Researcher: The target is flagellar assembly factor FliW from Paenibacillus: MIVQTARFGNIEVYPDTTWDFSVPILGFEEYRSFVGITQEDSPFEFIQSLEEGNLTFVLTDPFVFYPEYEFTLEQRWRDILQIEKEDEVIVRSVVTVRSPSDITLNLKAPIIMNPKSRKAAQIILEQSVYETRHPLNKIEDQEGRHADTVEK

The starting minibinder is: QPPFFLGNAEAARRAGRPPRGLRISNLDDFSRLIVEILDDEDGGFTPEEKEEIVEILKEIVKSL

Predicted starting complex, target first:
Amino acid sequence: MIVQTARFGNIEVYPDTTWDFSVPILGFEEYRSFVGITQEDSPFEFIQSLEEGNLTFVLTDPFVFYPEYEFTLEQRWRDILQIEKEDEVIVRSVVTVRSPSDITLNLKAPIIMNPKSRKAAQIILEQSVYETRHPLNKIEDQEGRHADTVEK
Amino acid sequence: QPPFFLGNAEAARRAGRPPRGLRISNLDDFSRLIVEILDDEDGGFTPEEKEEIVEILKEIVKSL
Repeated sequence: MIVQTARFGNIEVYPDTTWDFSVPILGFEEYRSFVGITQEDSPFEFIQSLEEGNLTFVLTDPFVFYPEYEFTLEQRWRDILQIEKEDEVIVRSVVTVRSPSDITLNLKAPIIMNPKSRKAAQIILEQSVYETRHPLNKIEDQEGRHADTVEK
Repeated sequence: QPPFFLGNAEAARRAGRPPRGLRISNLDDFSRLIVEILDDEDGGFTPEEKEEIVEILKEIVKSL
């Protein structure tokens, strides 16, 4: 299948590269089908709507930036996504940029993807301490360029 | 039945990588696409800001 997109031109799409959102992305409830676009060794990727050529999201692997990020994936989400084993879970966070010093990821509402079923869902971690805007590169550590840094 | 616990960064990274689909092999091109997409959403980046964000993203990738 060939899809016309605003950012990537005409792309050839295969069924094993698409995501079917059983629970849509917040604010984009009418868009259920996306294709993944990746770069080797990058924690960043795109999902491009198959239904709206102008609709693209930037996603990242939250565990790369926040190794202690953790939550329980409730049974209702595992059922909807047809998840049976931990190796059927991909976690992604939406990336937002407001300025060069304000690049954030959404840890409160992760996107959960099952690569076996090709189903996805954006869920909200209502009972967590996580917020919708966490610094991508831990800005707090970088504001003090010499904080805890030892040359030796 | 204990719930799934998603707190092990190593296990999570190994457990669920999506199959490779469309790929963009050039890091600079990939980073510029990120900036253009994000500019459309929250908008208003100057050319200087775009270049700064591109370089930040490239450095993040290289540090991994």

Modeller: All structures and binding changes here are computed predictions, not measurements.

Researcher: In which direction does P3D+L38E in the binder push binding?

Modeller: Downward, by prediction. Binder Pro3 originally touches target Thr72, while Leu38, in helix 2, rests against target Val58, Val95 and Val97. A charge among those valines is plausibly costly, but the variant cannot be placed reliably, and neither replacement is isolated.

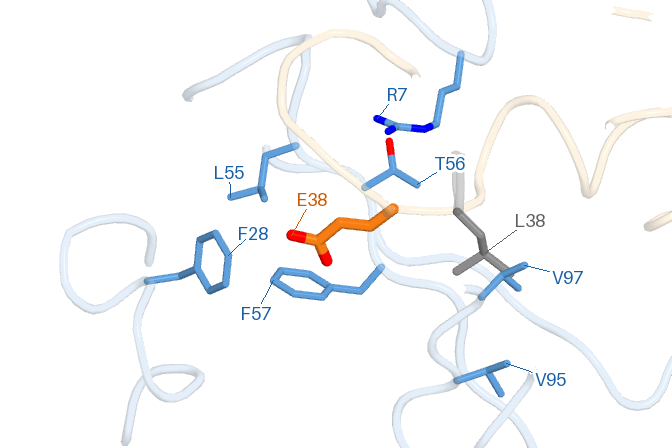
L38E beside target Val95 and Val97, with the old side chain gray, the new one orange and target residues blue. Each close-up shows one of several predicted models, with close polar atoms joined by dashes; the text counts only contacts that most of the models share.

Researcher: Is G7L predicted to be the better binder?

Modeller: Yes, far better, and it becomes the parent sequence. The binder's loop residue Gly7 only grazes target Tyr69 and Glu70. Leu7 forms a backbone hydrogen bond with target Phe71 and nestles among Phe71, Leu73, Val89 and Val91. Binder Phe5 also takes over from Phe4 in bonding to the target's Leu73 backbone. Replacing flexible glycine may settle the loop into a better alignment.

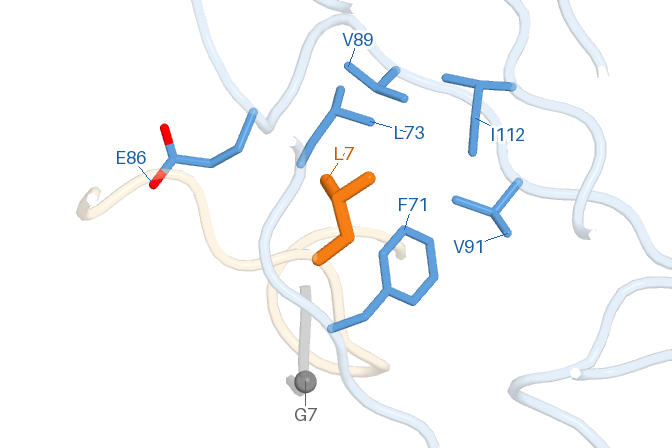
G7L among target Phe71, Leu73, Val89 and Val91, with the old binder laid onto the new pose.

Researcher: Might F30N be expected to bind more poorly?

Modeller: Yes, much poorer binding is expected. In binder helix 2, Phe30 lies against target Thr38, Gln39, Ser42, Phe44 and Phe46. Asparagine hydrogen-bonds to Gln39 and Ser42 but loses Thr38 and Phe44. Those bonds apparently cannot repay the loss of the ring.

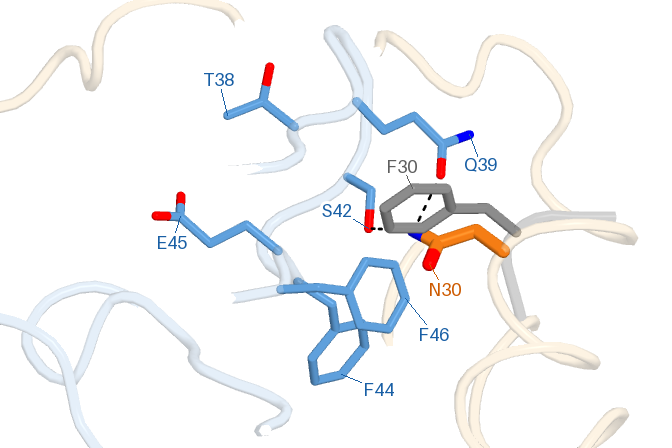
F30N beside target Gln39, Ser42, Phe44 and Phe46.

Researcher: True or false: compared with the parent sequence, A12W changes binding very little.

Modeller: False; predicted binding deteriorates sharply. Ala12, in binder helix 1, touches target Phe63. Tryptophan also reaches target Asp61, but binder Leu7 loses target Val91, and binder Arg20 loses its backbone bond to target Arg118. The bulk may shift the binder out of place.

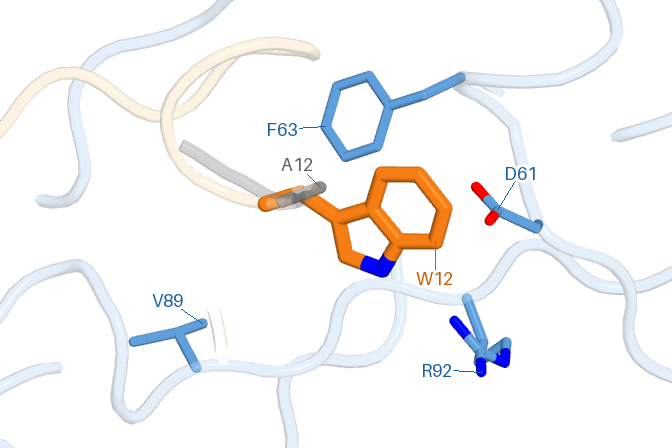
A12W beside target Asp61 and Phe63.

Researcher: Which binds more tightly, F5W+F30N or the parent sequence?

Modeller: The parent sequence, by a wide predicted margin. Its loop residue Phe5 contacts target Leu73, Arg78 and Ile83, among others, whereas the variant has no dependable bound arrangement. F30N is already very damaging alone, so the tryptophan's effect is unknown.

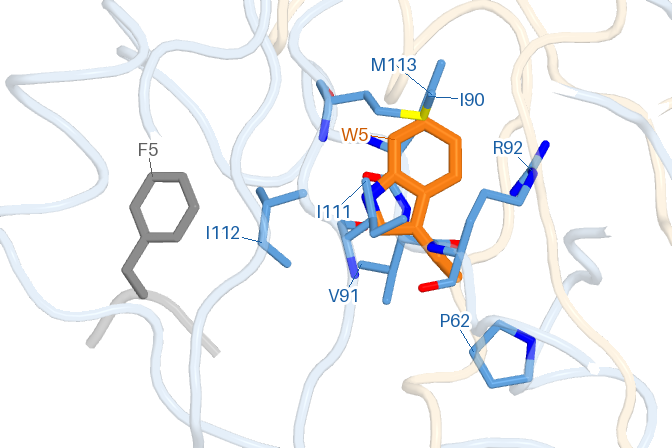
F5W near target Ile90, Val91 and Arg92, with the variant laid onto the earlier design's pose.

Researcher: Does I34Y represent an improvement?

Modeller: No, a large predicted regression. Ile34, in binder helix 2, fits against target Phe44, Phe46 and Val58. Tyrosine may be too large or polar for this hydrophobic patch, though its placement is too uncertain to tell.

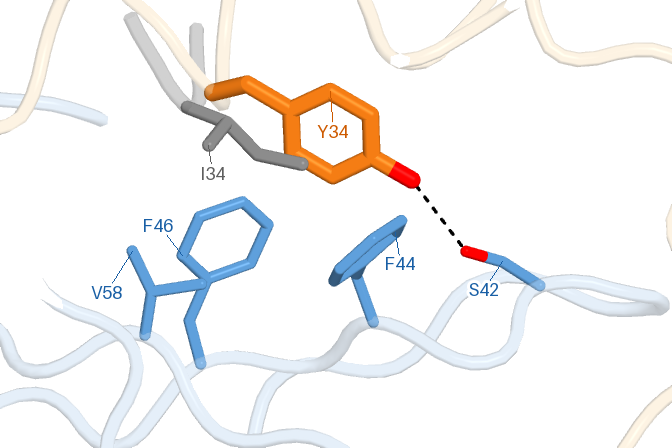
I34Y beside target Phe44, Phe46 and Val58.

Researcher: Which way does L38A move binding?

Modeller: Upward in the predictions, and it is carried forward. Binder Ala38 keeps target Val97 but gives up Val58 and Val95. Meanwhile, binder Leu22 and Ser25 gain backbone hydrogen bonds to target Thr38 and Gln39, respectively. A smaller side chain that stays nonpolar may let the binder seat better elsewhere.

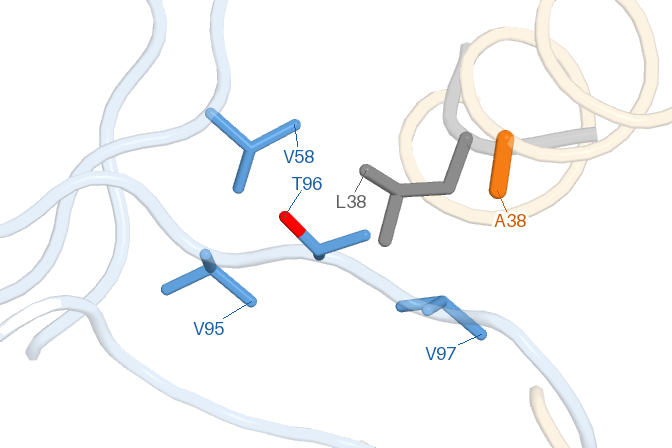
L38A beside target Val58, Val95 and Val97.

Researcher: Is F5S+F45Y predicted to be the better binder?

Modeller: No, predicted worse. Binder Ser5 keeps the backbone bond to target Leu73 but loses the ring's packing, including that with target Arg78, Ile83 and Val89. In another binder loop, Tyr45 stays against target Arg98 and trades packing with Val97 for a hydrogen bond to its backbone. Losing Phe5 is a plausible cause, but the effects cannot be separated.

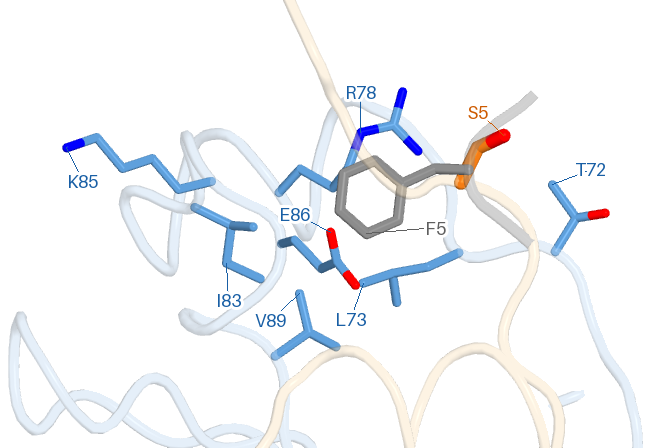
F5S beside target Leu73, Arg78, Ile83 and Val89.

Researcher: Might L7M weaken binding?

Modeller: No; predicted binding is similar, so leucine stays. Binder Met7 loses target Leu73 but preserves the Phe71 backbone bond and contact with Phe71, Val89 and Val91. Another hydrophobic shape seems acceptable here.

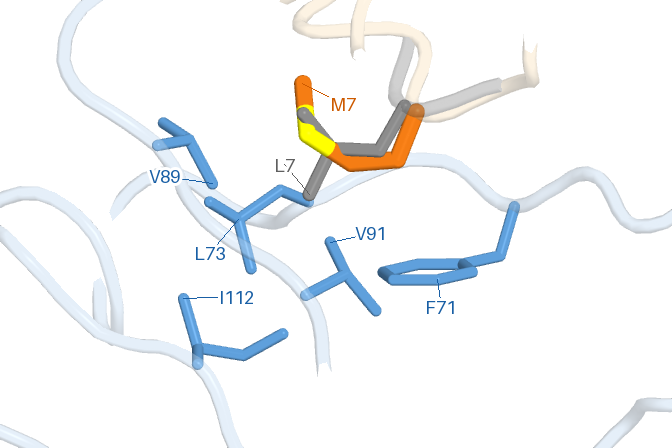
L7M among target Phe71, Leu73, Val89 and Val91.

Researcher: True or false: R20S makes little difference to binding.

Modeller: False; modelled binding improves, and this becomes the parent sequence. The binder's loop residue Arg20 forms a salt bridge with target Asp16. Serine instead touches and hydrogen-bonds to target Thr38, although binder Leu22 loses some contacts. A short polar group may fit this edge of the target's strand more easily than a long, flexible one.

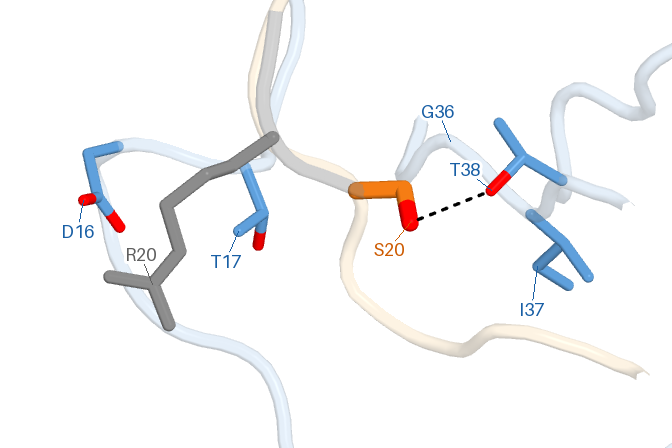
R20S near target Asp16 and Thr38.

Researcher: Compare D42Q with the parent sequence: which binds more tightly?

Modeller: Neither; the predictions look equivalent. Asp42, in binder helix 2, only skims target Val97 and Arg98. Glutamine leans against Arg98, but this apparently peripheral contact adds little, and aspartate stays.

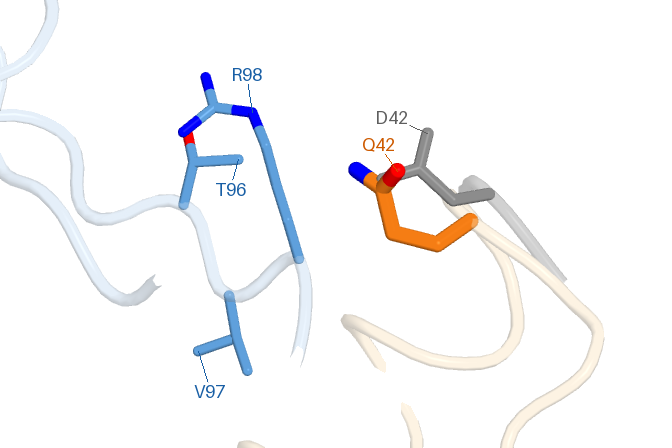
D42Q beside target Val97 and Arg98.

Researcher: Does L7A improve binding?

Modeller: No; computed binding is neither better nor worse, and leucine stays. Binder Ala7 loses target Leu73, Val89 and Val91 but keeps its contact and backbone bond with Phe71. Leucine, methionine and alanine all share that bond, so the earlier gain over glycine may owe more to backbone arrangement than to side-chain size.

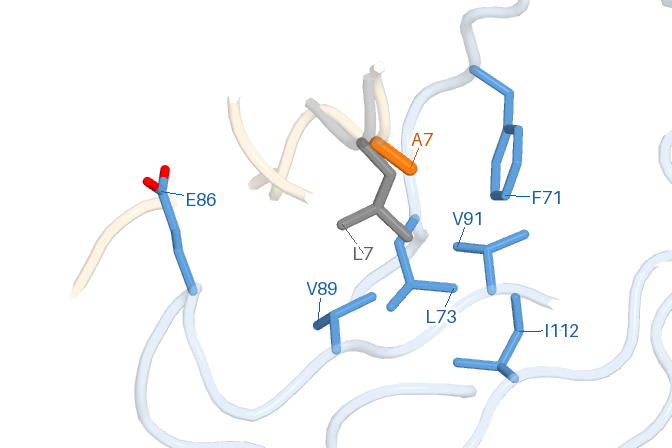
L7A among target Phe71, Leu73, Val89 and Val91.

Researcher: In which direction does I56M push binding?

Modeller: Nowhere; predicted binding stays put, as does the parent sequence. In binder helix 3, Ile56 touches target Pro100, while methionine reaches target Asn137 instead. It looks like an even trade.

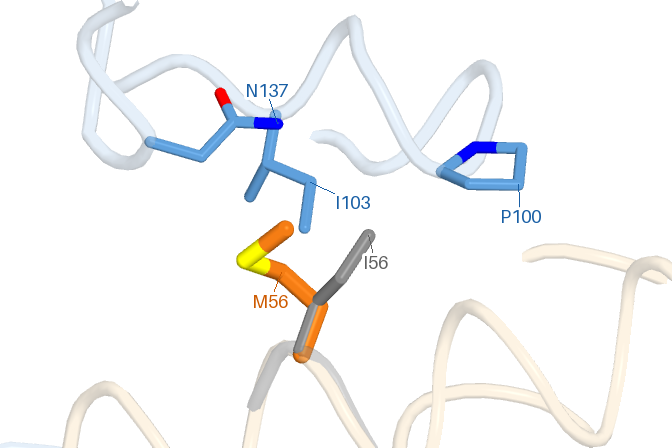
I56M near target Pro100 and Asn137.

Researcher: Is D42K predicted to bind better?

Modeller: No, predicted comparable, and it is not kept. Binder Lys42 lies along target Arg98, as glutamine does. Negative, neutral and positive side chains fare alike, suggesting that charge matters little here.

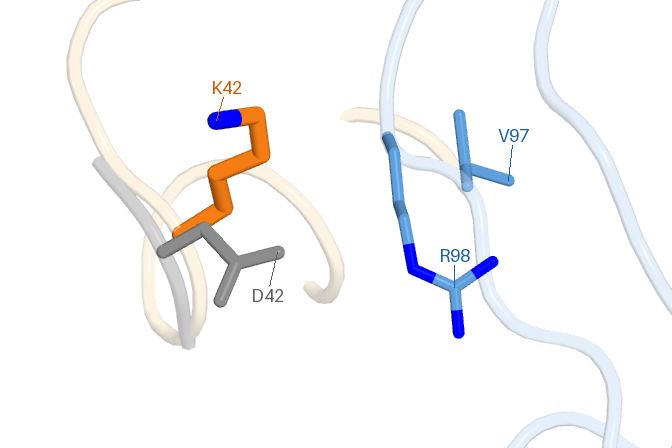
D42K beside target Val97 and Arg98.

Researcher: Might F4P+I37V be expected to bind more poorly?

Modeller: No; better binding is expected, and both replacements are carried forward. Binder loop position 4 has only glancing contact before and after. In helix 2, Val37 keeps target Phe46, Thr56 and Val58 but leaves Arg7. Elsewhere, binder Arg17 gains a hydrogen bond to the target's Glu40 backbone. Proline may stiffen the loop, or valine may ease the helix's fit; neither can be credited alone.

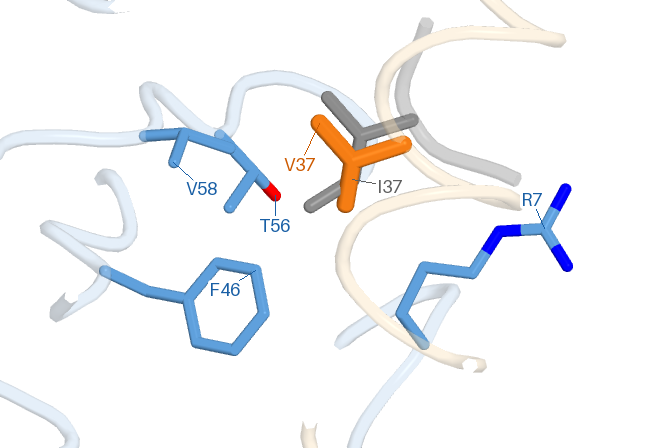
I37V beside target Arg7, Phe46, Thr56 and Val58.

Researcher: True or false: R17A+F30Y changes binding very little.

Modeller: False; predicted binding deteriorates. In the binder's loop, Ala17 loses arginine's hydrogen bonds to the target backbone at Glu40 and Ser42. Binder Tyr30 keeps target Gln39, Ser42 and Phe44 but loses Thr38, Glu45 and Phe46. The missing bonds, a poorly accommodated hydroxyl, or both could be responsible.

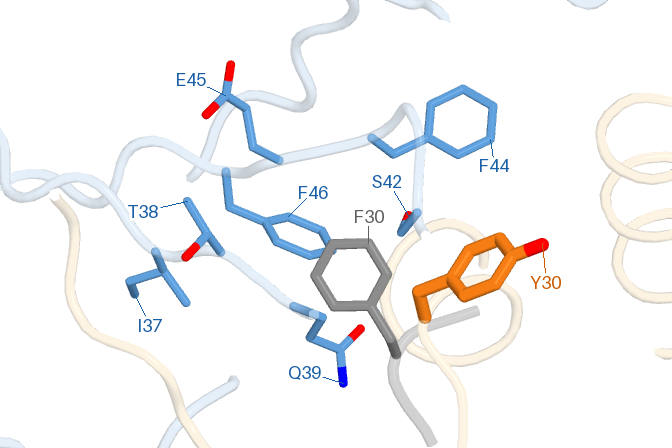
F30Y beside target Gln39, Ser42, Phe44 and Phe46.

Researcher: Which binds more tightly, N8W or the parent sequence?

Modeller: The parent sequence, by prediction. Its loop residue Asn8 just brushes target Phe63, Tyr69 and Glu70. Tryptophan moves to target Ile83, Lys85, Glu86 and Val89, while binder Leu7 loses target Leu73 and binder Arg17 loses its bond to target Glu40. Accommodating the ring may distort the loop.

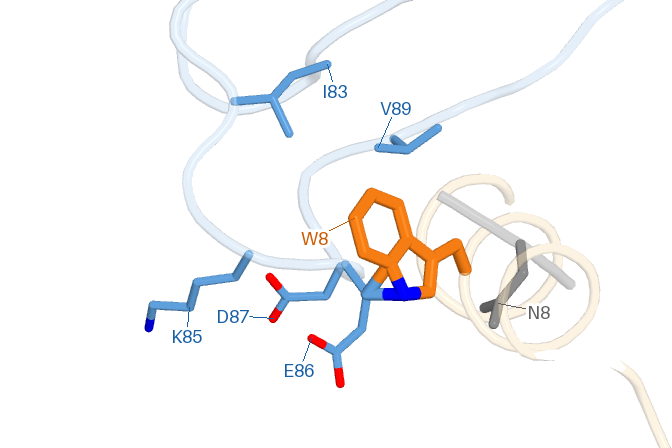
N8W near target Ile83, Lys85, Glu86 and Val89, with the old binder laid onto the new pose.

Researcher: Does E36I represent an improvement?

Modeller: No, a large regression in modelled binding. Glu36, in binder helix 2, lies against target Arg7 and forms a salt bridge with it. Isoleucine hardly reaches that arginine and cannot pair with its charge. That loss probably contributes, along with hydrogen bonds lost from binder Arg17 and Ser20.

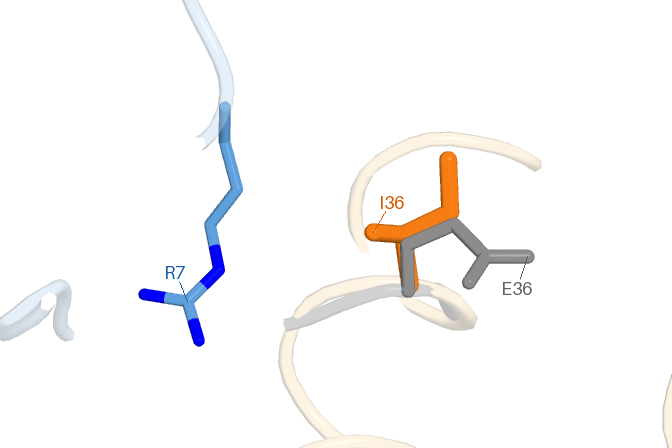
E36I beside target Arg7.

Researcher: Which way does N8V move binding?

Modeller: Downward, by prediction. Like asparagine, binder Val8 scarcely meets target Phe63, Tyr69 and Glu70. Binder Leu7 loses target Val91, but L7A tolerates that loss, so the contacts do not explain this result.

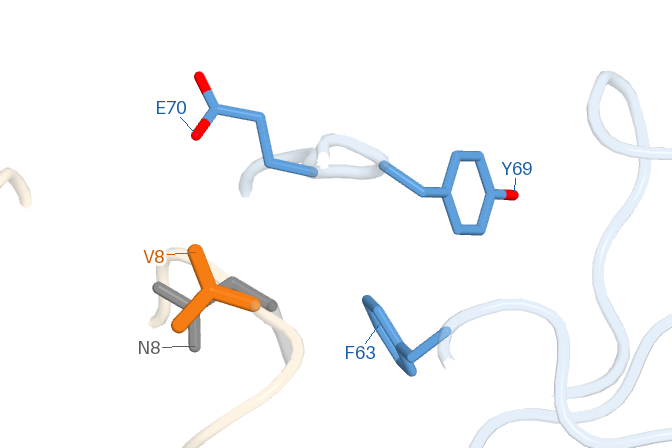
N8V near target Phe63, Tyr69 and Glu70.

Researcher: Which design ranks best overall?

Modeller: The one carrying F4P+G7L+R20S+I37V+L38A, predicted to bind far better than the start, with a confidently modelled interface: QPPPFLLNAEAARRAGRPPSGLRISNLDDFSRLIVEVADDEDGGFTPEEKEEIVEILKEIVKSL

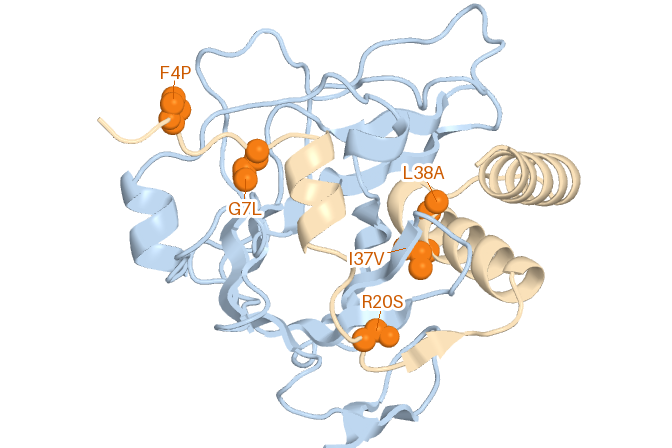
The final complex, with the target pale blue, the binder pale orange and side chains that differ from the start as orange spheres.

Researcher: What does this target want from a binder?

Modeller: The predictions favor a closely fitted hydrophobic face on helix 2: Phe30 and Ile34 against target Phe44 and Phe46, and a small nonpolar residue at binder position 38. They also favor acidic Glu36 in the binder, which joins Asp40 in pairing with target Arg7. Binder Val37 is supported only together with Pro4.

In the binder's opening loop, they favor backbone bonds to target Phe71 and Leu73, with leucine, methionine or alanine rather than glycine at position 7, asparagine at 8, and probably phenylalanine at 5. Further along, short, polar Ser20 suits target Thr38, while binder positions 42 and 56 tolerate the replacements tried.

They disfavor tryptophan at binder positions 8 and 12, valine at 8, asparagine at 30, tyrosine at 34 and isoleucine at 36. Glutamate at 38, tyrosine at 30 and alanine at 17 also look risky, though each appears only alongside another replacement.